Designing a helical minibinder against a hemerythrin-like protein

The binder covers a mostly helical surface of a hemerythrin-like domain-containing protein from Rhodospirillales, where a patch of methionine and aromatic side chains is bordered by charged residues. The starting design, 76 residues long, lays two helices across it. All structures and binding outcomes here are computed, and none is measured.

Target sequence: MAFIQWDKSFSVGTTALDADHRRLIEILNRIYDSWQIDPSKVELDQLFDELLDYTDGHFNREESKLAARDYADLAAHHAQHERLREMVMAFRARHLAGNKPDALTEDMAKFLKTWLMDHILVEDMKYKSLFTAQP

Starting binder sequence: SREASDALFRLMTRIMKKQRRIDQAADAEIERLKAALGGDSELLDRLKQEVNQARDQAMDALMDEFKRRLEEIEQQ

Structure prediction before any mutation:
């Protein structure tokens, strides 16, 4: 069915960031599904750009919420985001250089799936208690 | 080429796994320090800073490796 299925195990304790994560998953699923139907479609480039723009916006919103809560490991979390940005820019540079765009789109989707799932399920879970109220 | 695309995908997957191992090692060391020192202290904070600095250095070296290997793949 879906390339990634969101479920309650992905929740990081806040509706706003959970919604961001669900949206990223939806865009990634659309890229994968569209690639499976017709990898030559121009729409794939637009979906890829949408995914990268949303990812950047999500990182900024997440870091702002963590900063507002004085998350002790914000610097390490930010560095993880910056390292992903660096690898994604390398993917994008290869894509723009005229390498096989359809294969690059699939490789990018697989990479982002793995990264996103690991990041949400391990690293984002570290901040979940900031958003769950303590009685 | 197909070979270059497959190599790039494997490289990025390997780098990501190494990043996770570096983070896991740093997290484990911080938890060990918390247990050994029994609570919040200036010493604990200083030692955590040292762990995080080592983590950052390892990550920088790993990203340098990524860039070097990426260049090798692109020259094939």

Each round changes the binder and compares the result with the reference, the best design up to that point.

Round 1. When Met12Arg+Arg20Asn is applied, contact with the target should weaken sharply. In the reference, binder Met12 sits against target Met87, Phe91 and Phe111, while binder Arg20 forms a salt bridge with target Asp118. The variant yields no reliable pose. Burying a charge and removing an ion pair could each be costly, and their effects cannot be separated here.

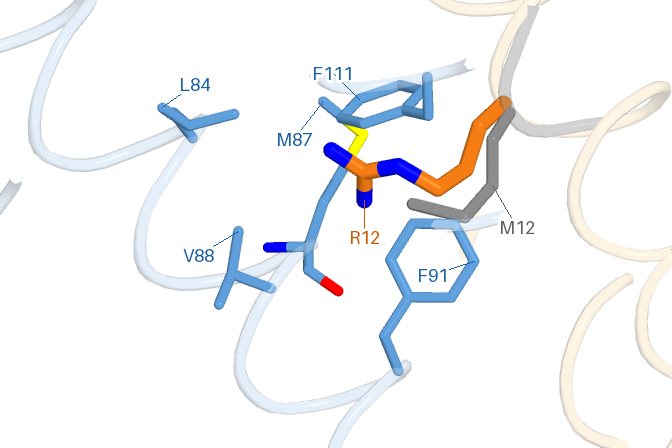
Met12Arg overlaid on the earlier pose near target Met87, Phe91 and Phe111, with the old side chain gray, the new one orange and target residues blue. Dashes in these pictures mark polar contacts in a single prediction; the description keeps to bonds found in a majority of the models.

Round 2. Phe66Val gives a mutant whose predicted binding is greatly diminished. The binder's Phe66 ring, on the second helix, rests on target Met87 and Ala90. With valine, the binder cannot be placed with confidence. Valine is hydrophobic but probably too short to cover this spot, and it is less comfortable in a helix.

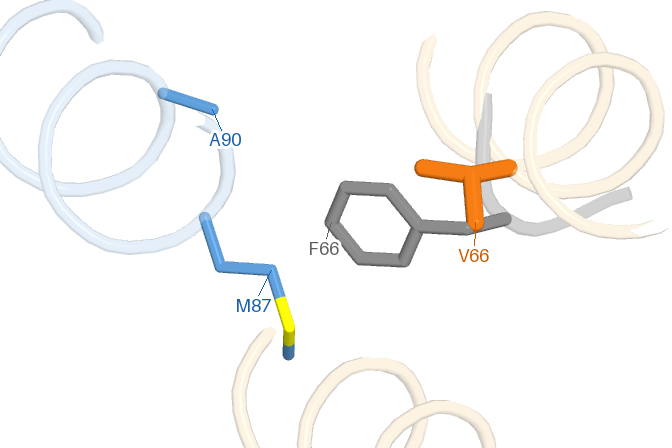
Phe66Val with target Met87 and Ala90.

Round 3. In this model, Phe9Leu+Phe66Tyr appears to leave the binder worse at binding the target. Binder Phe9 touches target Asp107 and Lys110, whereas leucine reaches only Asp107. Binder Tyr66 stays on target Met87 and hydrogen-bonds to its backbone, but gives up target Ala90, which binder Leu70 now touches. Lost packing at either position may outweigh these new contacts.

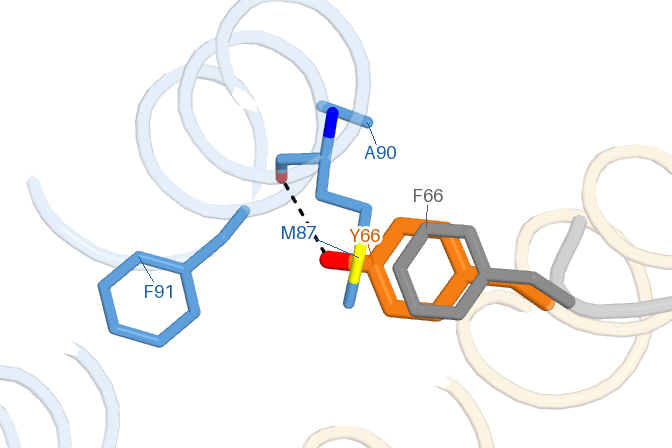
Phe66Tyr with target Met87, Ala90 and Phe91.

Round 4. Once Leu8Phe is introduced, the predicted interaction between binder and target strengthens. Leucine at this first-helix position lies against target Phe91 and Arg94, and phenylalanine keeps both while adding Ala90. Next door, binder Phe9 gains target Leu104 and Met108, although binder Met12 loses Phe91. The broader ring seems to fill this edge of the patch and seat the helix better. This variant becomes the reference.

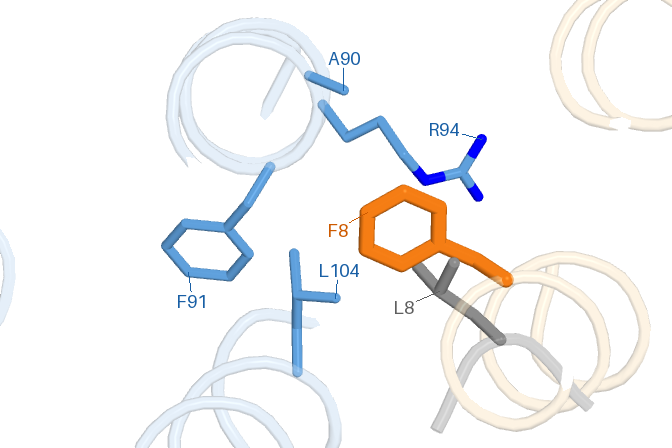
Leu8Phe with target Ala90, Phe91, Arg94 and Leu104.

Round 5. Judged against the reference, the Phe66Tyr+Glu74Asn variant's modelled hold on the target is looser. Binder Tyr66 leans on target Glu86 and Met87 and again leaves Ala90. Binder Asn74 hydrogen-bonds to target Arg94, which the glutamate only grazed. Tyrosine is common to this round and round 3, suggesting that its hydroxyl suits the nonpolar site poorly, but it is never tested alone.

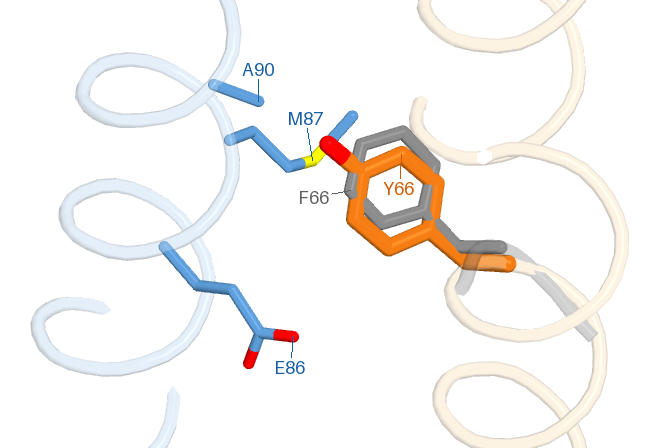
Phe66Tyr with target Glu86, Met87 and Ala90.

Round 6. With Glu42Gly applied, contact with the target should persist about unchanged. Neither side chain at this second-helix position makes a lasting contact with the target, which probably explains the indifference. The reference keeps Glu42.

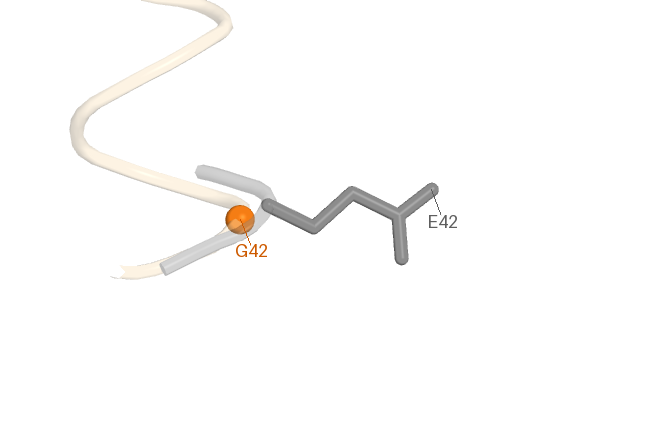
Glu42Gly, with no target residue close enough to draw.

Round 7. The Phe9Met+Asn52Lys mutant has enhanced predicted binding. Binder Met9 retains the phenylalanine's contacts with target Leu104, Asp107 and Met108, and trades Phe91 for Phe111, perhaps because a flexible chain can bend farther into the patch. On the second helix, Asn52 has no steady partner, but Lys52 forms a salt bridge with Asp73 in a target loop. Either change could account for the gain, and both are carried into the new reference.

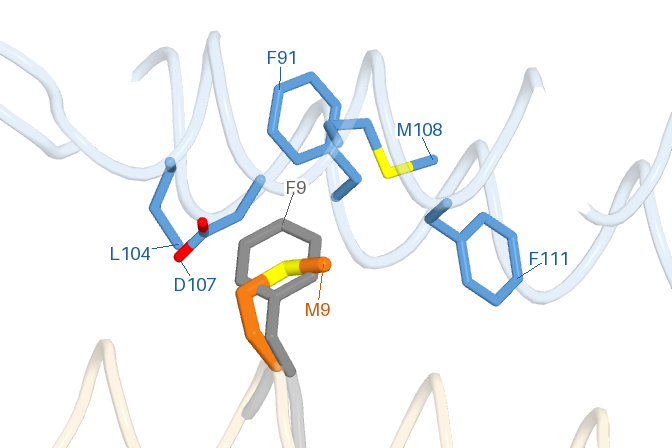
Phe9Met with target Phe91, Leu104, Asp107, Met108 and Phe111.

Round 8. Ile15Tyr+Met59Ala appears, in the model, to make the binder far worse at binding the target. Binder Tyr15 still touches target Met87, as isoleucine does, but Ala59 scarcely reaches target Arg83, against which the methionine lies. Binder Asp23 loses its hydrogen bond to target Gln80, and target Ala90 passes from binder Phe66 to Leu70. Added bulk on one helix, a gap on the other, or both may shift the binder's seating.

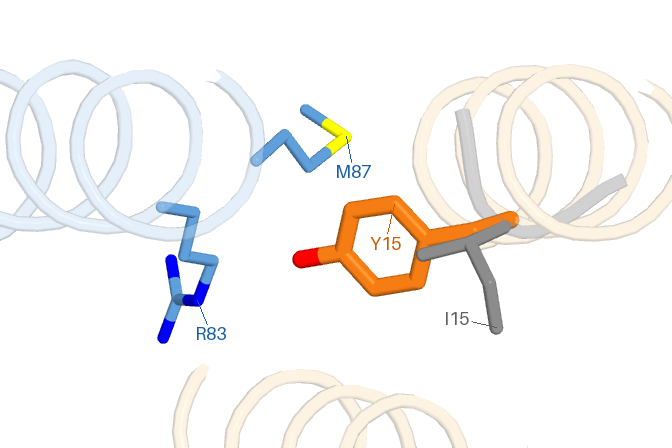
Ile15Tyr with target Arg83 and Met87.

Round 9. Once Lys52Leu is introduced, the computed interaction weakens. The salt bridge to target Asp73 disappears, and leucine finds no replacement contact. Because this change comes alone, it supports a useful role for the binder's lysine, though it does not tell us what Met9 contributes.

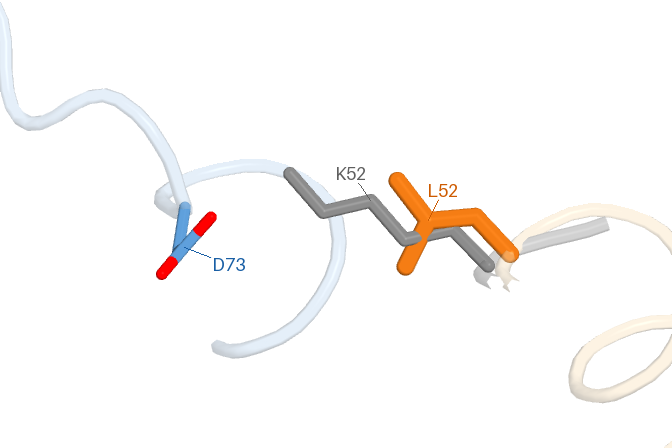
Lys52Leu with target Asp73.

Round 10. Against the reference, the Met63Asp variant's predicted hold is looser. Binder Met63 lies across target Arg83, Glu86 and Met87. Aspartate loses that packing and puts a negative charge near Glu86, while binder Phe66 slips off target Ala90. Both the shorter reach and charge repulsion are likely to contribute.

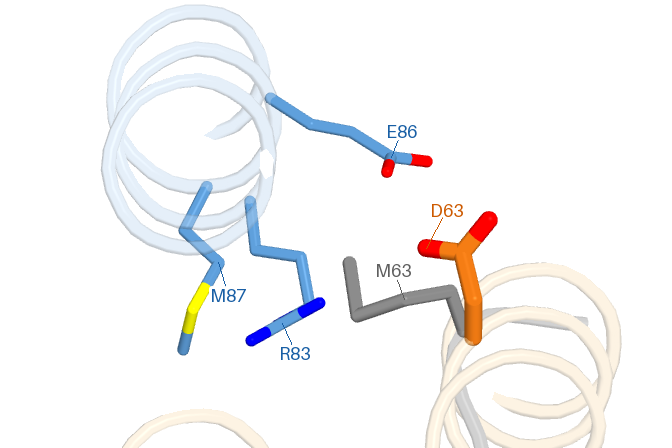
Met63Asp with target Arg83, Glu86 and Met87.

Round 11. When Met63Leu is applied, contact with the target should weaken greatly. No dependable pose emerges, so nothing can be said about what replaces methionine's packing on target Arg83, Glu86 and Met87. Hydrophobicity alone is evidently insufficient, and branching may spoil the fit. The contacts do not explain why leucine fares worse than aspartate.

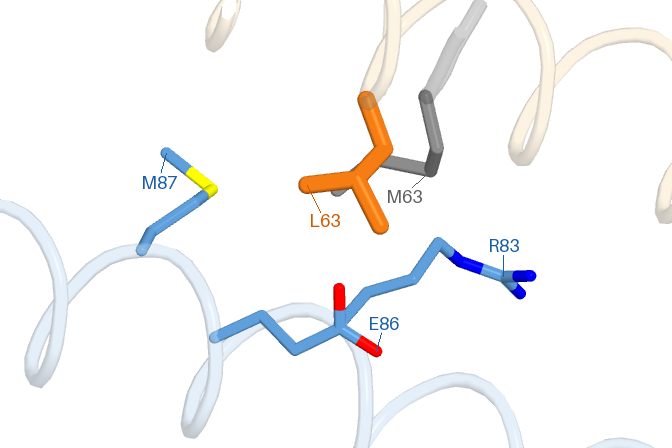
Met63Leu with target Arg83, Glu86 and Met87.

Round 12. In the Met63Tyr mutant, predicted binding is much diminished. Tyrosine lies against target Arg83 and Glu86 and hydrogen-bonds to the latter, but misses Met87. Binder Arg55 gains a salt bridge with target Asp73, while binder Lys67 loses its bridge to target Glu86 and binder Phe66 leaves target Ala90. Taken together, the substitutions at position 63 suggest a need for methionine's long, unbranched shape.

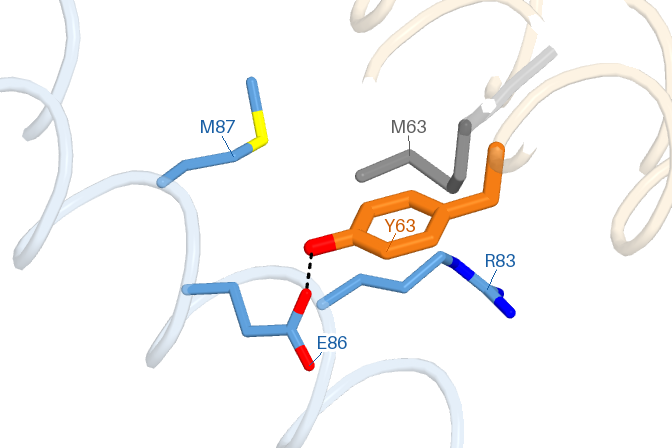
Met63Tyr with target Arg83, Glu86 and Met87.

Round 13. In this model, Arg14Glu+Glu50Met appears to leave the binder no better or worse at binding the target. Neither position, one on each helix, holds a steady target contact before or after. That likely explains why even a charge reversal is tolerated. Neither change is kept.

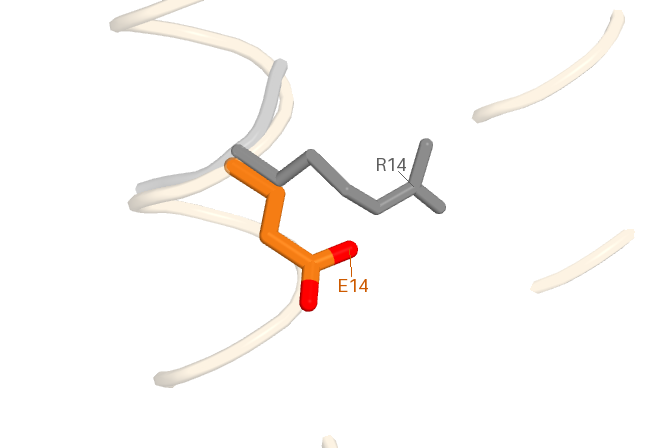
Arg14Glu, with no target residue near enough to show.

Round 14. Once Asp27Met+Lys52Asn is introduced, the modelled interaction weakens severely. Binder Asp27 forms a salt bridge with target Lys126, despite lying near the like-charged Glu123. Methionine removes that repulsion but can only rest against Lys126, and binder Asn52 gives up the bridge to target Asp73. Losing ion pairs on both helices probably explains the drop, although Asp27's share is unknown.

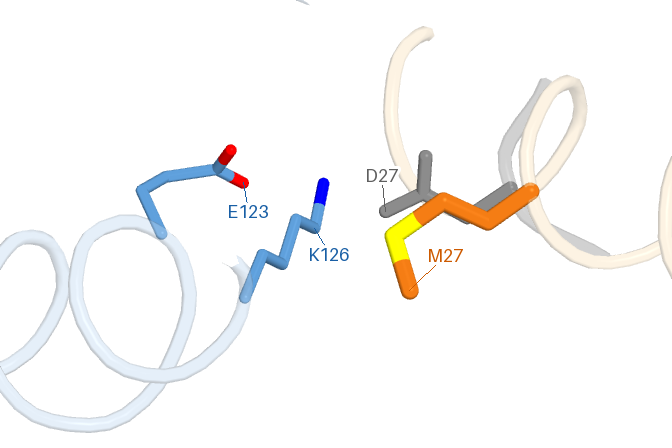
Asp27Met with target Glu123 and Lys126.

Round 15. Judged against the reference, the Phe66Asn variant's computed hold is far looser. The small, polar asparagine leaves target Met87 and Ala90 and finds no stable partner. The first helix also rearranges its contacts: binder Met9 trades target Leu104 and Met108 for Phe91, binder Met12 trades Met108 for Ala90, and binder Ser5 hydrogen-bonds to target Arg94. The ring at position 66 thus seems to help position both helices.

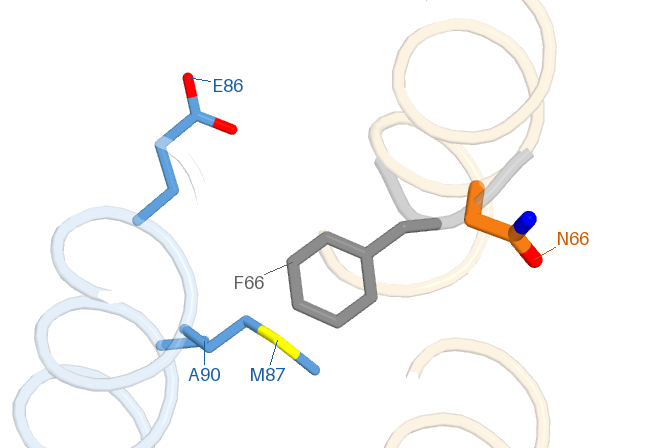
Phe66Asn with target Glu86, Met87 and Ala90.

Round 16. With Met12Lys applied, contact with the target should weaken drastically. Binder Met12 now nestles among target Met87, Met108 and Phe111, and the lysine variant has no trustworthy pose. Lysine is similarly long and flexible, so the likely problem is a charge in nonpolar surroundings. The same reasoning fits arginine in round 1.

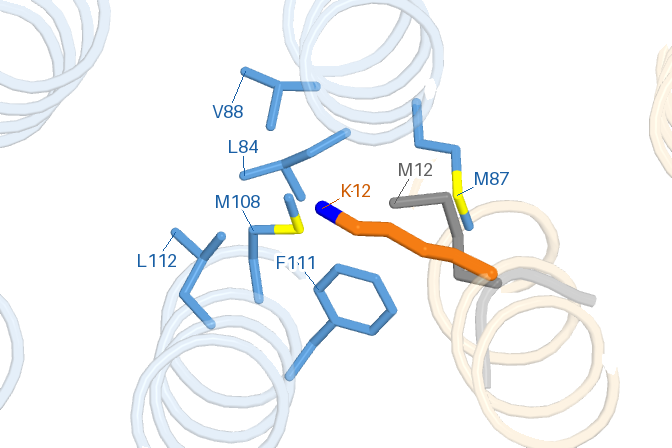
Met12Lys overlaid on the earlier pose near target Met87, Met108 and Phe111.

Round 17. The Ile15Val mutant's predicted binding is essentially preserved. Valine still touches target Met87, so isoleucine's extra carbon seems dispensable. Binder Arg20 switches its salt bridge from target Asp118 to Glu123, and binder Glu74 gains one with target Arg94, with no clear net benefit. The reference keeps Ile15.

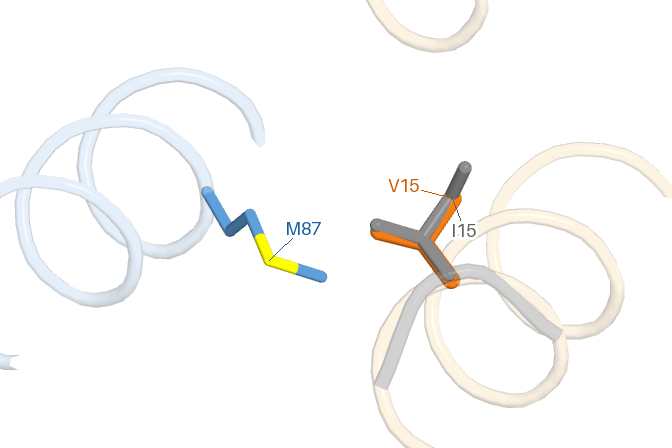
Ile15Val with target Met87.

The best design overall is the round 7 variant, carrying Leu8Phe+Phe9Met+Asn52Lys. It is predicted to bind far better than the starting design, with a confidently modelled interface.

Final binder sequence: SREASDAFMRLMTRIMKKQRRIDQAADAEIERLKAALGGDSELLDRLKQEVKQARDQAMDALMDEFKRRLEEIEQQ

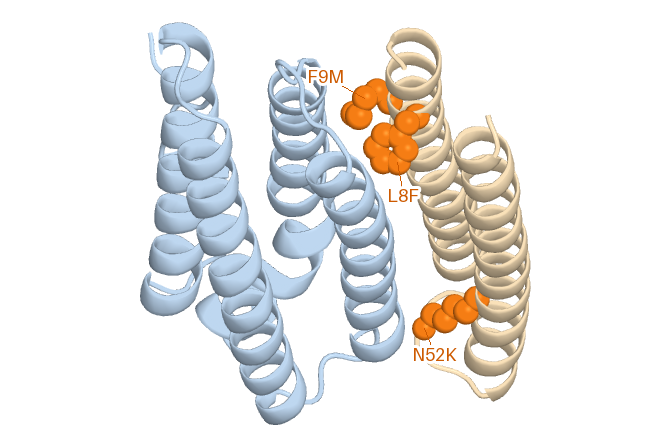
The whole final complex, with the target pale blue, the binder pale orange and side chains that differ from the start as orange spheres.

The predictions favor a binder that covers the target's hydrophobic patch with closely fitted nonpolar side chains. On the first helix, that means phenylalanine at position 8 against target Ala90, Phe91 and Arg94, and methionine at 12 among target Met87, Met108 and Phe111. Isoleucine or valine serves at 15. Binder Met9 and Met16, the latter on target Phe111, Thr114 and Trp115, extend this cover, though neither is tested alone. On the second helix, the favored residues are methionine at 63 and phenylalanine at 66, both touching target Met87, with binder Met59 lying on target Arg83.

Around the patch, the predictions favor complementary charges. The clearest case is binder Lys52 with target Asp73. The design also pairs binder Arg20, Asp27 and Lys67 with target Asp118, Lys126 and Glu86, respectively, although their individual value is unresolved. Changes at binder positions 14, 42 and 50 make little predicted difference. The changes to avoid are a positive charge at 12, an acidic, branched or aromatic replacement at 63, and a smaller or more polar residue at 66, even when the replacement offers a new hydrogen bond.